The target was the C2 domain of mouse Synaptotagmin-17.

Target sequence: QLGMLHFSTQYDLLHNHLTVRVIEARDLPPPISHDGSRQDMAHSNPYVKICLLPDQKNSKQTGVKRKTQKPVFEERYTFEIPFLEAQRRTLLLTVVDFDKFSRHCVIGKVAVPLCEVDLVKGGHWWK

Starting binder: DDEDEEIRSFFKETFRRLYRYGGSEAREQLREIYEYVMSLPRKKRRRLFRQLKSLFDHLFEQLQ

Modelled complex:
Amino acid sequence: QLGMLHFSTQYDLLHNHLTVRVIEARDLPPPISHDGSRQDMAHSNPYVKICLLPDQKNSKQTGVKRKTQKPVFEERYTFEIPFLEAQRRTLLLTVVDFDKFSRHCVIGKVAVPLCEVDLVKGGHWWK
Amino acid sequence: DDEDEEIRSFFKETFRRLYRYGGSEAREQLREIYEYVMSLPRKKRRRLFRQLKSLFDHLFEQLQ
Repeated sequence: QLGMLHFSTQYDLLHNHLTVRVIEARDLPPPISHDGSRQDMAHSNPYVKICLLPDQKNSKQTGVKRKTQKPVFEERYTFEIPFLEAQRRTLLLTVVDFDKFSRHCVIGKVAVPLCEVDLVKGGHWWK
Repeated sequence: DDEDEEIRSFFKETFRRLYRYGGSEAREQLREIYEYVMSLPRKKRRRLFRQLKSLFDHLFEQLQ
């Protein structure tokens, strides 16, 4: 079962701001523990990491949404970046399951080369 | 070629409109963007042009 992540981008040419809005996720697969067992779907605690590759150090992160496979984040993050530099970057959104007793597990990733998308429109699928 | 004229006309009008609202940085960035757009292969040029038009249409709506 493939999950879906709903997000959008908007670019402000006057201020050199790329705003990434992380809206919601749907149909997230249940997390798999390190031993390979499938956990109860009601125990997923998803959050989303956002960065502009190749830079992985200036990342943003949503709050953790507890016990849900249908998180609604509705959070916005702004990167100050000139338009032409943004054209060289790839927006990476990583959906992660938070577990304070285990290492965090990646649920899915969406990678979007910014030169290939309409910065006014957003909202896409992931596997 | 008619599409290239549409692109040239759009940037000419946008530069004129930004002169009212923007400082030298915005106009210089617009010039750099125009040169980049025109340097691209036709397919990529069309895609980027549509995106830029949407961005500027949105911008000018906010300035009204």

All structures here were modelled, and every effect on binding is a prediction rather than a measurement.

Round 1 swapped I33→P and Y36→R in the binder's second helix, and predicted affinity was lower than for the starting design, the first incumbent. Neither design could be placed reliably on the target, so contacts offered no explanation. Proline tends to break helices and arginine replaces an aromatic ring with a charge, so either could have contributed.

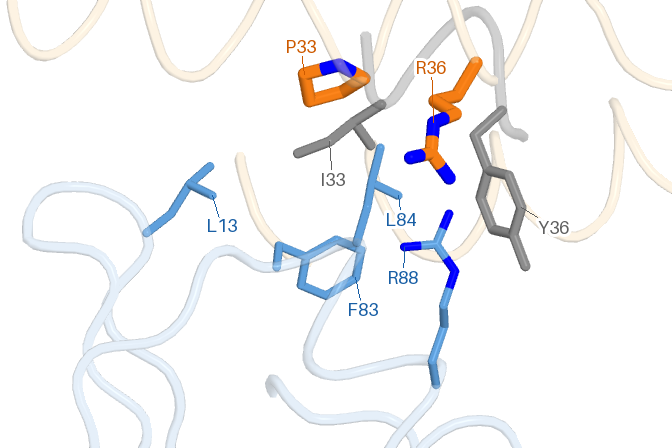
I33→P and Y36→R near target L13, F83, L84 and R88, with old side chains in gray, new ones in orange and target residues in blue. The close-ups each come from a single predicted structure, whose polar contacts are dashed; only those that persist from model to model count as bonds in the text.

Round 2 combined A26→W in helix 2 with L55→K in helix 3, and the modelled interaction got weaker. The binding position stayed uncertain, and the added bulk at 26 could not be separated from the added charge at 55.

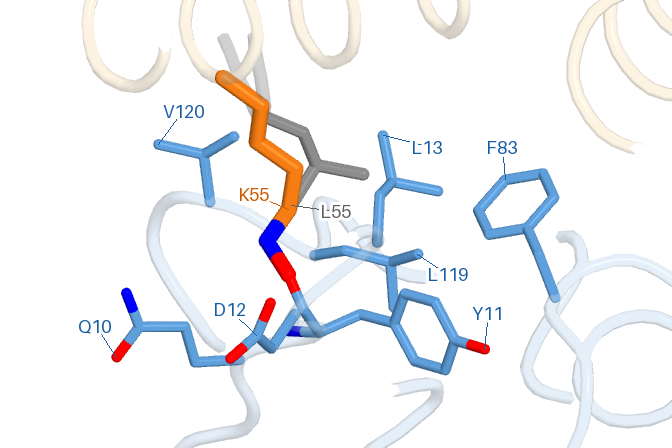
L55→K with target Y11, L13, F83, L119 and V120.

In round 3, L52→V in helix 3 was predicted to be tolerated, with no gain to displace the incumbent. Valine is smaller than leucine but still hydrophobic. No dependable contacts emerged for either.

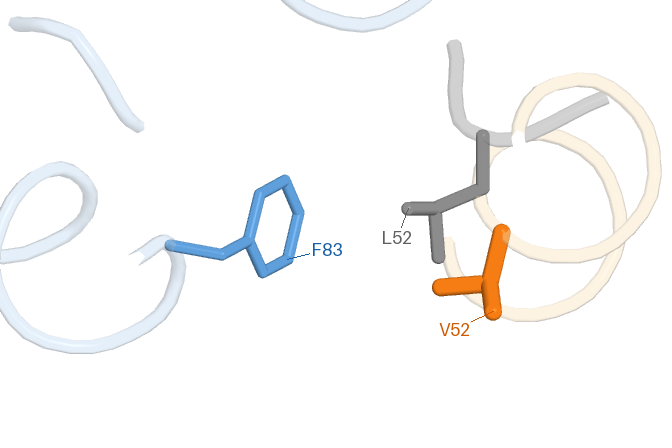
L52→V beside target F83.

Round 4 tried L55→N with F56→H, and the binder was less likely to bind, by the model. Both swaps made hydrophobic positions on helix 3 more polar, a possible cause that the unsettled pose could not confirm.

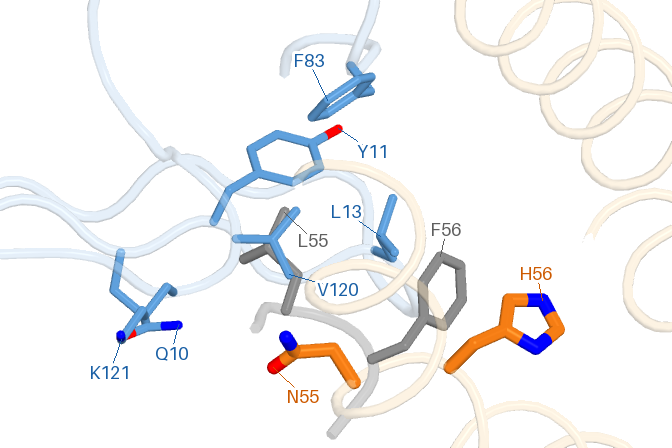
L55→N and F56→H near target Y11, L13, F83 and V120.

Round 5 paired Q51→F with L55→I and was predicted to be damaging. Helix 3 lost a hydrogen-bonding amide and took on isoleucine, whose branching suits helices less than leucine's does. The pose remained unresolved, but extra hydrophobic surface alone was evidently not enough.

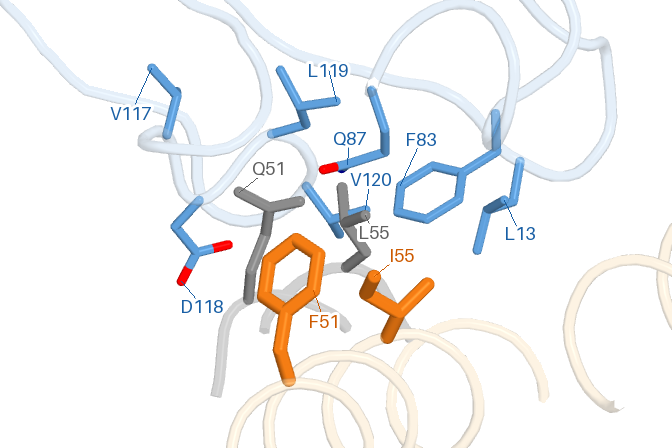
Q51→F and L55→I near target L13, F83 and V117 to V120.

With Q51→K in round 6, predicted affinity hardly moved. The glutamine had had no reliable placement, while the lysine hydrogen-bonded to the backbone of target C115 and V117. An amine suits exposed backbone carbonyls, but these bonds brought no overall advantage, and the incumbent stayed.

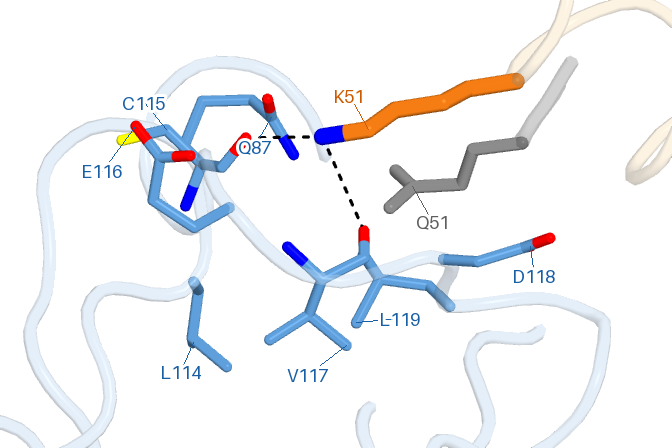
Q51→K with target Q87 and L114 to L119.

Round 7 made S54→A and L55→E, which weakened the modelled interaction. There were no trustworthy contacts to compare. Replacing leucine with an acid was the more drastic chemical change, though it was not tested alone.

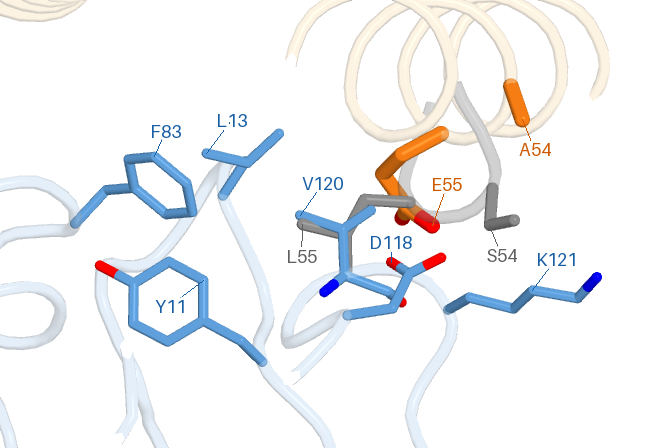
S54→A and L55→E near target Y11, L13, F83, D118 and V120.

L55→H and L59→F, in round 8, gave lower predicted affinity. They put rings in place of leucines one turn apart on helix 3. Without a settled pose, it was unclear whether shape or polarity mattered.

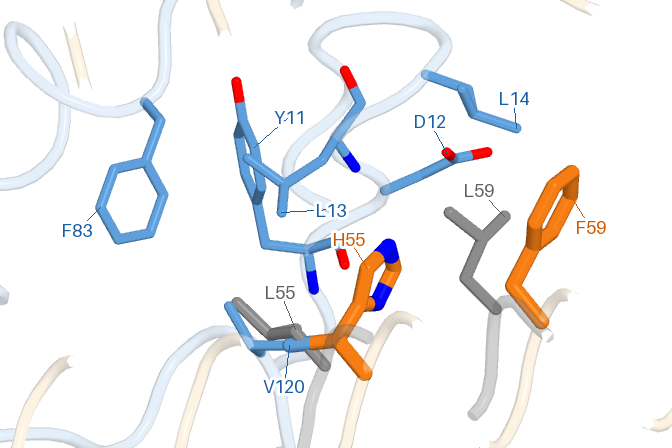
L55→H and L59→F with target Y11 to L14, F83 and V120.

Round 9 tested S9→A in helix 1, and the model rated binding about as likely as before. Removing the hydroxyl left the binder's placement just as uncertain, and the swap was not kept.

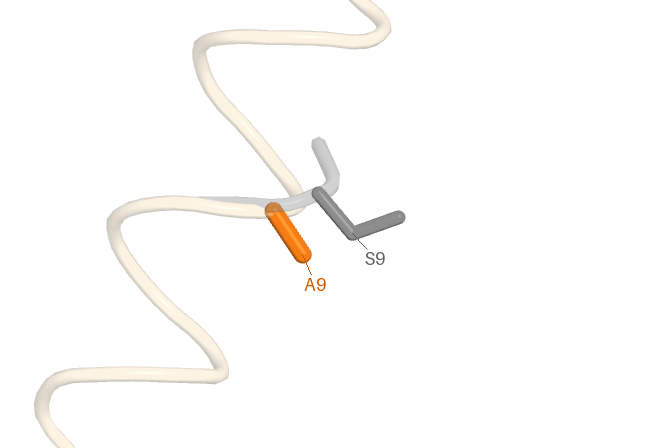
S9→A, with no target residue close enough to be drawn.

In round 10, Y36→S and R47→Y were together predicted to be damaging. Helix 2 lost an aromatic ring and helix 3 a positive charge. As in round 1, a setback included the removal of binder Y36, but a second swap and an uncertain pose again obscured the cause.

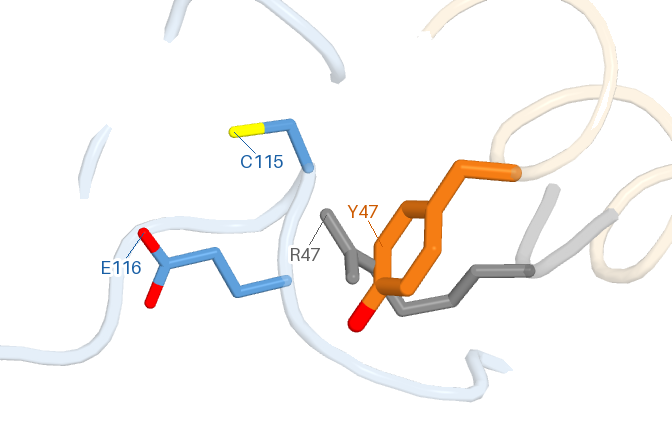
R47→Y near target C115 and E116.

Round 11's R47→K left the modelled interaction essentially unchanged. The arginine had had no defined contact, and the lysine only brushed target E116. The swap preserved a positive charge near that acid and was not carried forward.

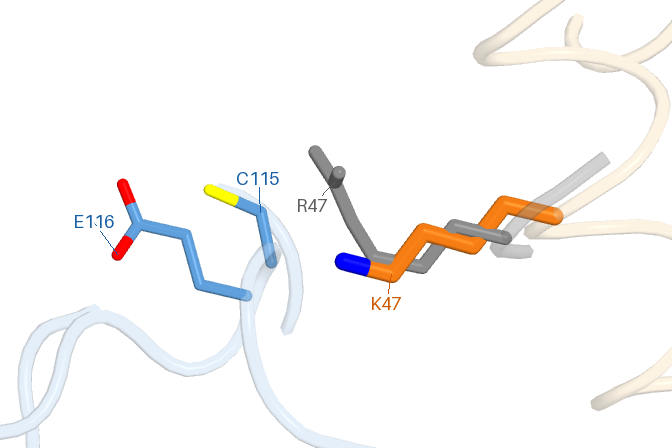
R47→K beside target C115 and E116.

Round 12 introduced L52→P, and the model found the binder less likely to bind. No contacts could be assigned with confidence. Since valine had been tolerated here, the likely problem was proline distorting helix 3, as it cannot donate a backbone hydrogen bond.

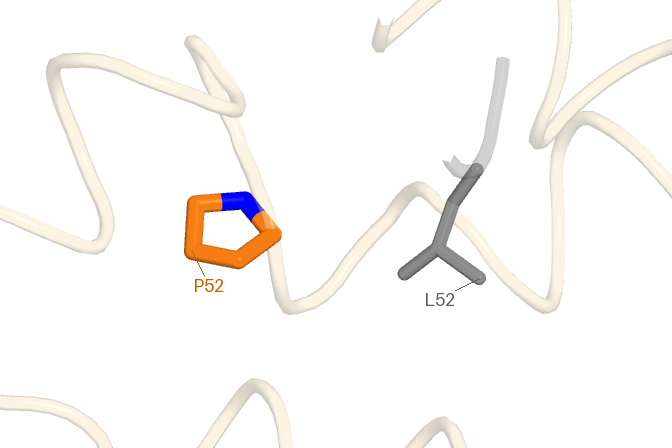
L52→P, with the old binder laid onto the new pose and no target residue close enough to be drawn.

Round 13 combined R47→L with L55→G and was predicted to be tolerated, leaving the incumbent in place. The pose was still undefined, so contacts could not explain why removing the side chain at 55 passed unpenalized. The result cautioned against blaming earlier setbacks simply on the loss of that leucine.

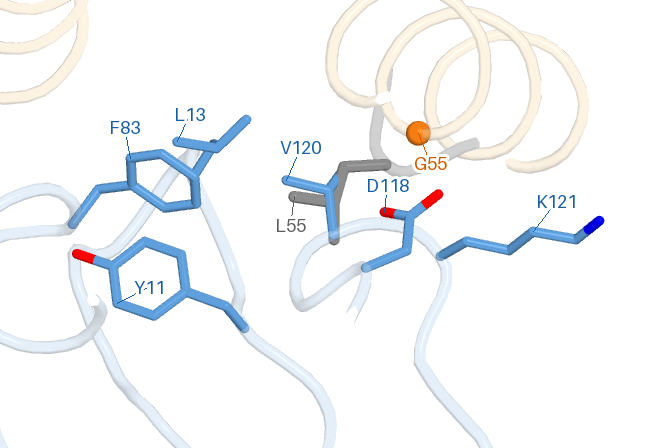
L55→G with target Y11, L13, F83, D118 and V120.

Round 14 made K44→R and S54→K in helix 3, and predicted affinity was higher. This design became the incumbent, and the model now gave it a defined position on the target. Binder R44 had no consistent partner, while K54 lightly touched target D118 and V120. A long, positive side chain may have suited that acidic and hydrophobic pair better than serine, but the contact was marginal and neither swap was tested alone.

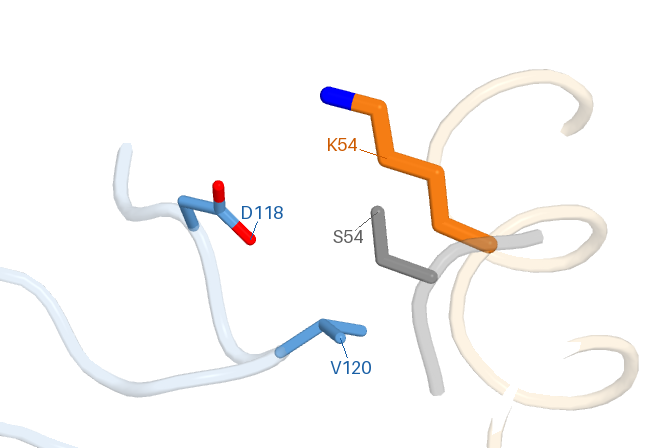
S54→K beside target D118 and V120.

Round 15 added E32→N and L55→E to the new incumbent, and the modelled interaction got much weaker. Binder E32 had only grazed target L84, whereas L55 had nestled against target Y11, L13, F83, L119 and V120. After the swaps, the defined pose was gone. Burying a carboxylate in so hydrophobic a patch is costly, which made L55→E the likelier cause, although E32→N could not be excluded.

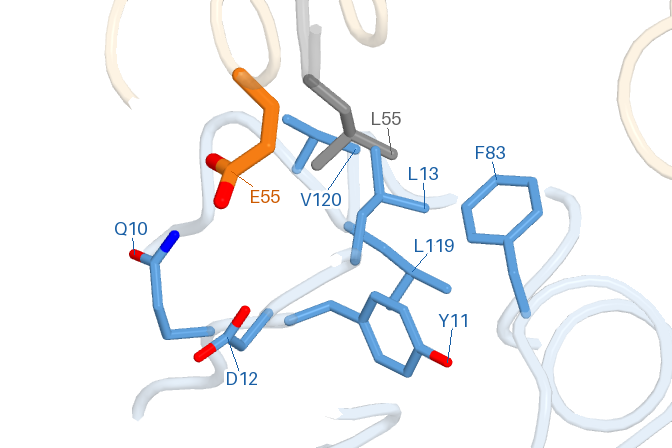
L55→E among target Y11, L13, F83, L119 and V120.

In round 16, Q29→E and Y36→W in helix 2 made the binder far less likely to bind, by the model. Binder Q29 had hydrogen-bonded to target N16 and the backbone of target L13, and binder Y36 had rested against target L84. The variant could no longer be placed reliably. Glutamate lacks the amide's hydrogen-bond donor and tryptophan needs more room than tyrosine, so this round alone could not say which mattered.

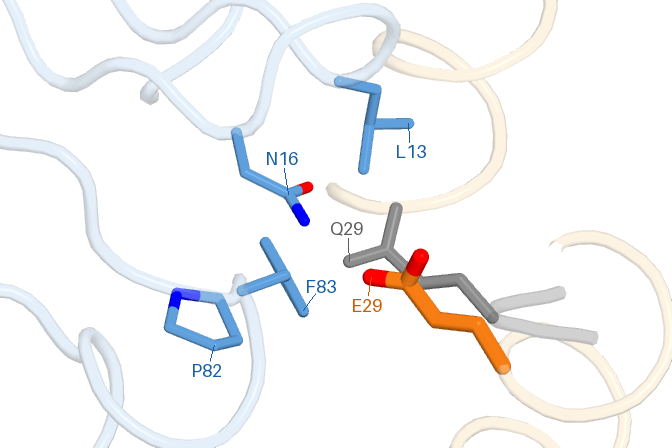
Q29→E with target L13, N16, P82 and F83.

Round 17 tried L59→Q, which was predicted to be tolerated. The leucine had leaned on target L14. The glutamine instead lay against target D12 and L13, hydrogen-bonding to D12 and the L13 backbone. Polar contacts apparently made up for the lost hydrophobic one without surpassing it, so the incumbent kept L59.

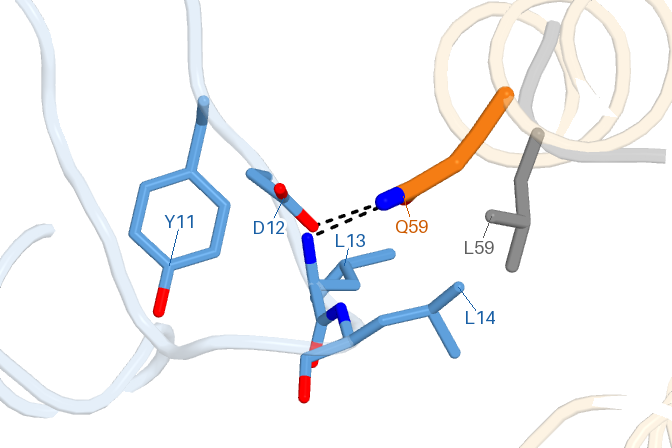
L59→Q with target Y11, D12, L13 and L14.

Round 18 made Q29→E alone, and predicted affinity was much higher, giving a new incumbent. The glutamine's hydrogen bonds to target N16 and the L13 backbone disappeared, and the glutamate barely reached target N16 and F83. Elsewhere, binder Y36 gained packing against target Q87 and binder Q62 against target L14, while binder L55 lost its contact with target L119.

The glutamate's own contacts did not explain so large a gain. Releasing the hydrogen bonds may have let the helices settle into a better fit. The result also pointed to Y36→W as the damaging swap in round 16, at least alongside E29, perhaps because the larger ring fitted poorly by target L84.

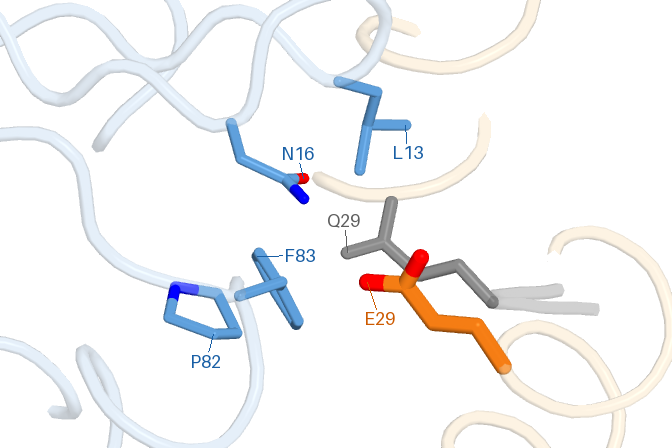
Q29→E near target L13, N16, P82 and F83.

Round 19 combined F56→Y and H58→N in helix 3, and the pair was predicted to be advantageous and was kept. Binder Y56 lay against target L13 as the phenylalanine had, and neither histidine nor asparagine at 58 held a lasting target contact. Binder L59 gained packing against target L13. A small adjustment around that leucine may have helped, but the credit could not be assigned to either swap.

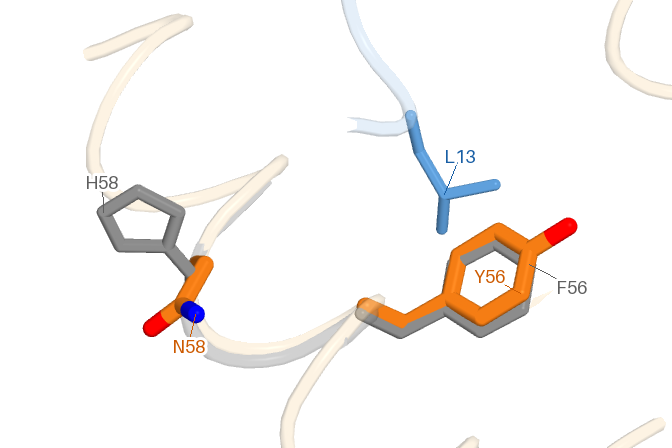
F56→Y and H58→N with target L13.

The round 19 design was the best overall, carrying Q29→E, K44→R, S54→K, F56→Y and H58→N. Its predicted affinity was far higher than the starting design's, and its interface was modelled with confidence.

Final binder: DDEDEEIRSFFKETFRRLYRYGGSEAREELREIYEYVMSLPRKRRRRLFRQLKKLYDNLFEQLQ

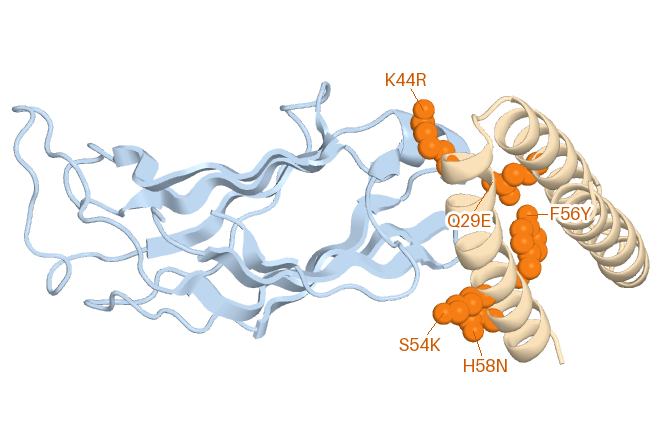
The final complex, with the target in pale blue, the binder in pale orange and side chains that differ from the start as orange spheres.

For this target, the predictions favored a largely hydrophobic face built from binder helices 2 and 3. Binder L55 sat at its centre, against target Y11, L13, F83 and V120. Binder I33, L48 and L52 also packed around target F83, while I33 and Y36 covered target L84, with Y36 extending to Q87. Binder Y56, L59 and Q62 lined the target loop at L13 and L14. The preferred side chains were aliphatic at 33, 48, 52 and 55, tyrosine at 36, and aromatic at 56, although several of these choices rested more on contacts than on single swaps.

At the edges, the model favored polar residues. Binder Q51 hydrogen-bonded to the backbone of target V117 and L119 and lay against D118 and V120, and binder K54 packed against target V120. Position 59 accepted leucine or glutamine. Glutamate at 29 was the clearest single predicted gain despite giving up hydrogen bonds, while the bonds added at 51 and 59 brought no net benefit.

The predictions argued against proline at 52, tryptophan at 36 and, less directly, charged or polar side chains at 55, which were only ever tested alongside other swaps. They favored intact helices and a close hydrophobic fit around target L13 and F83 over extra bulk or extra hydrogen bonds.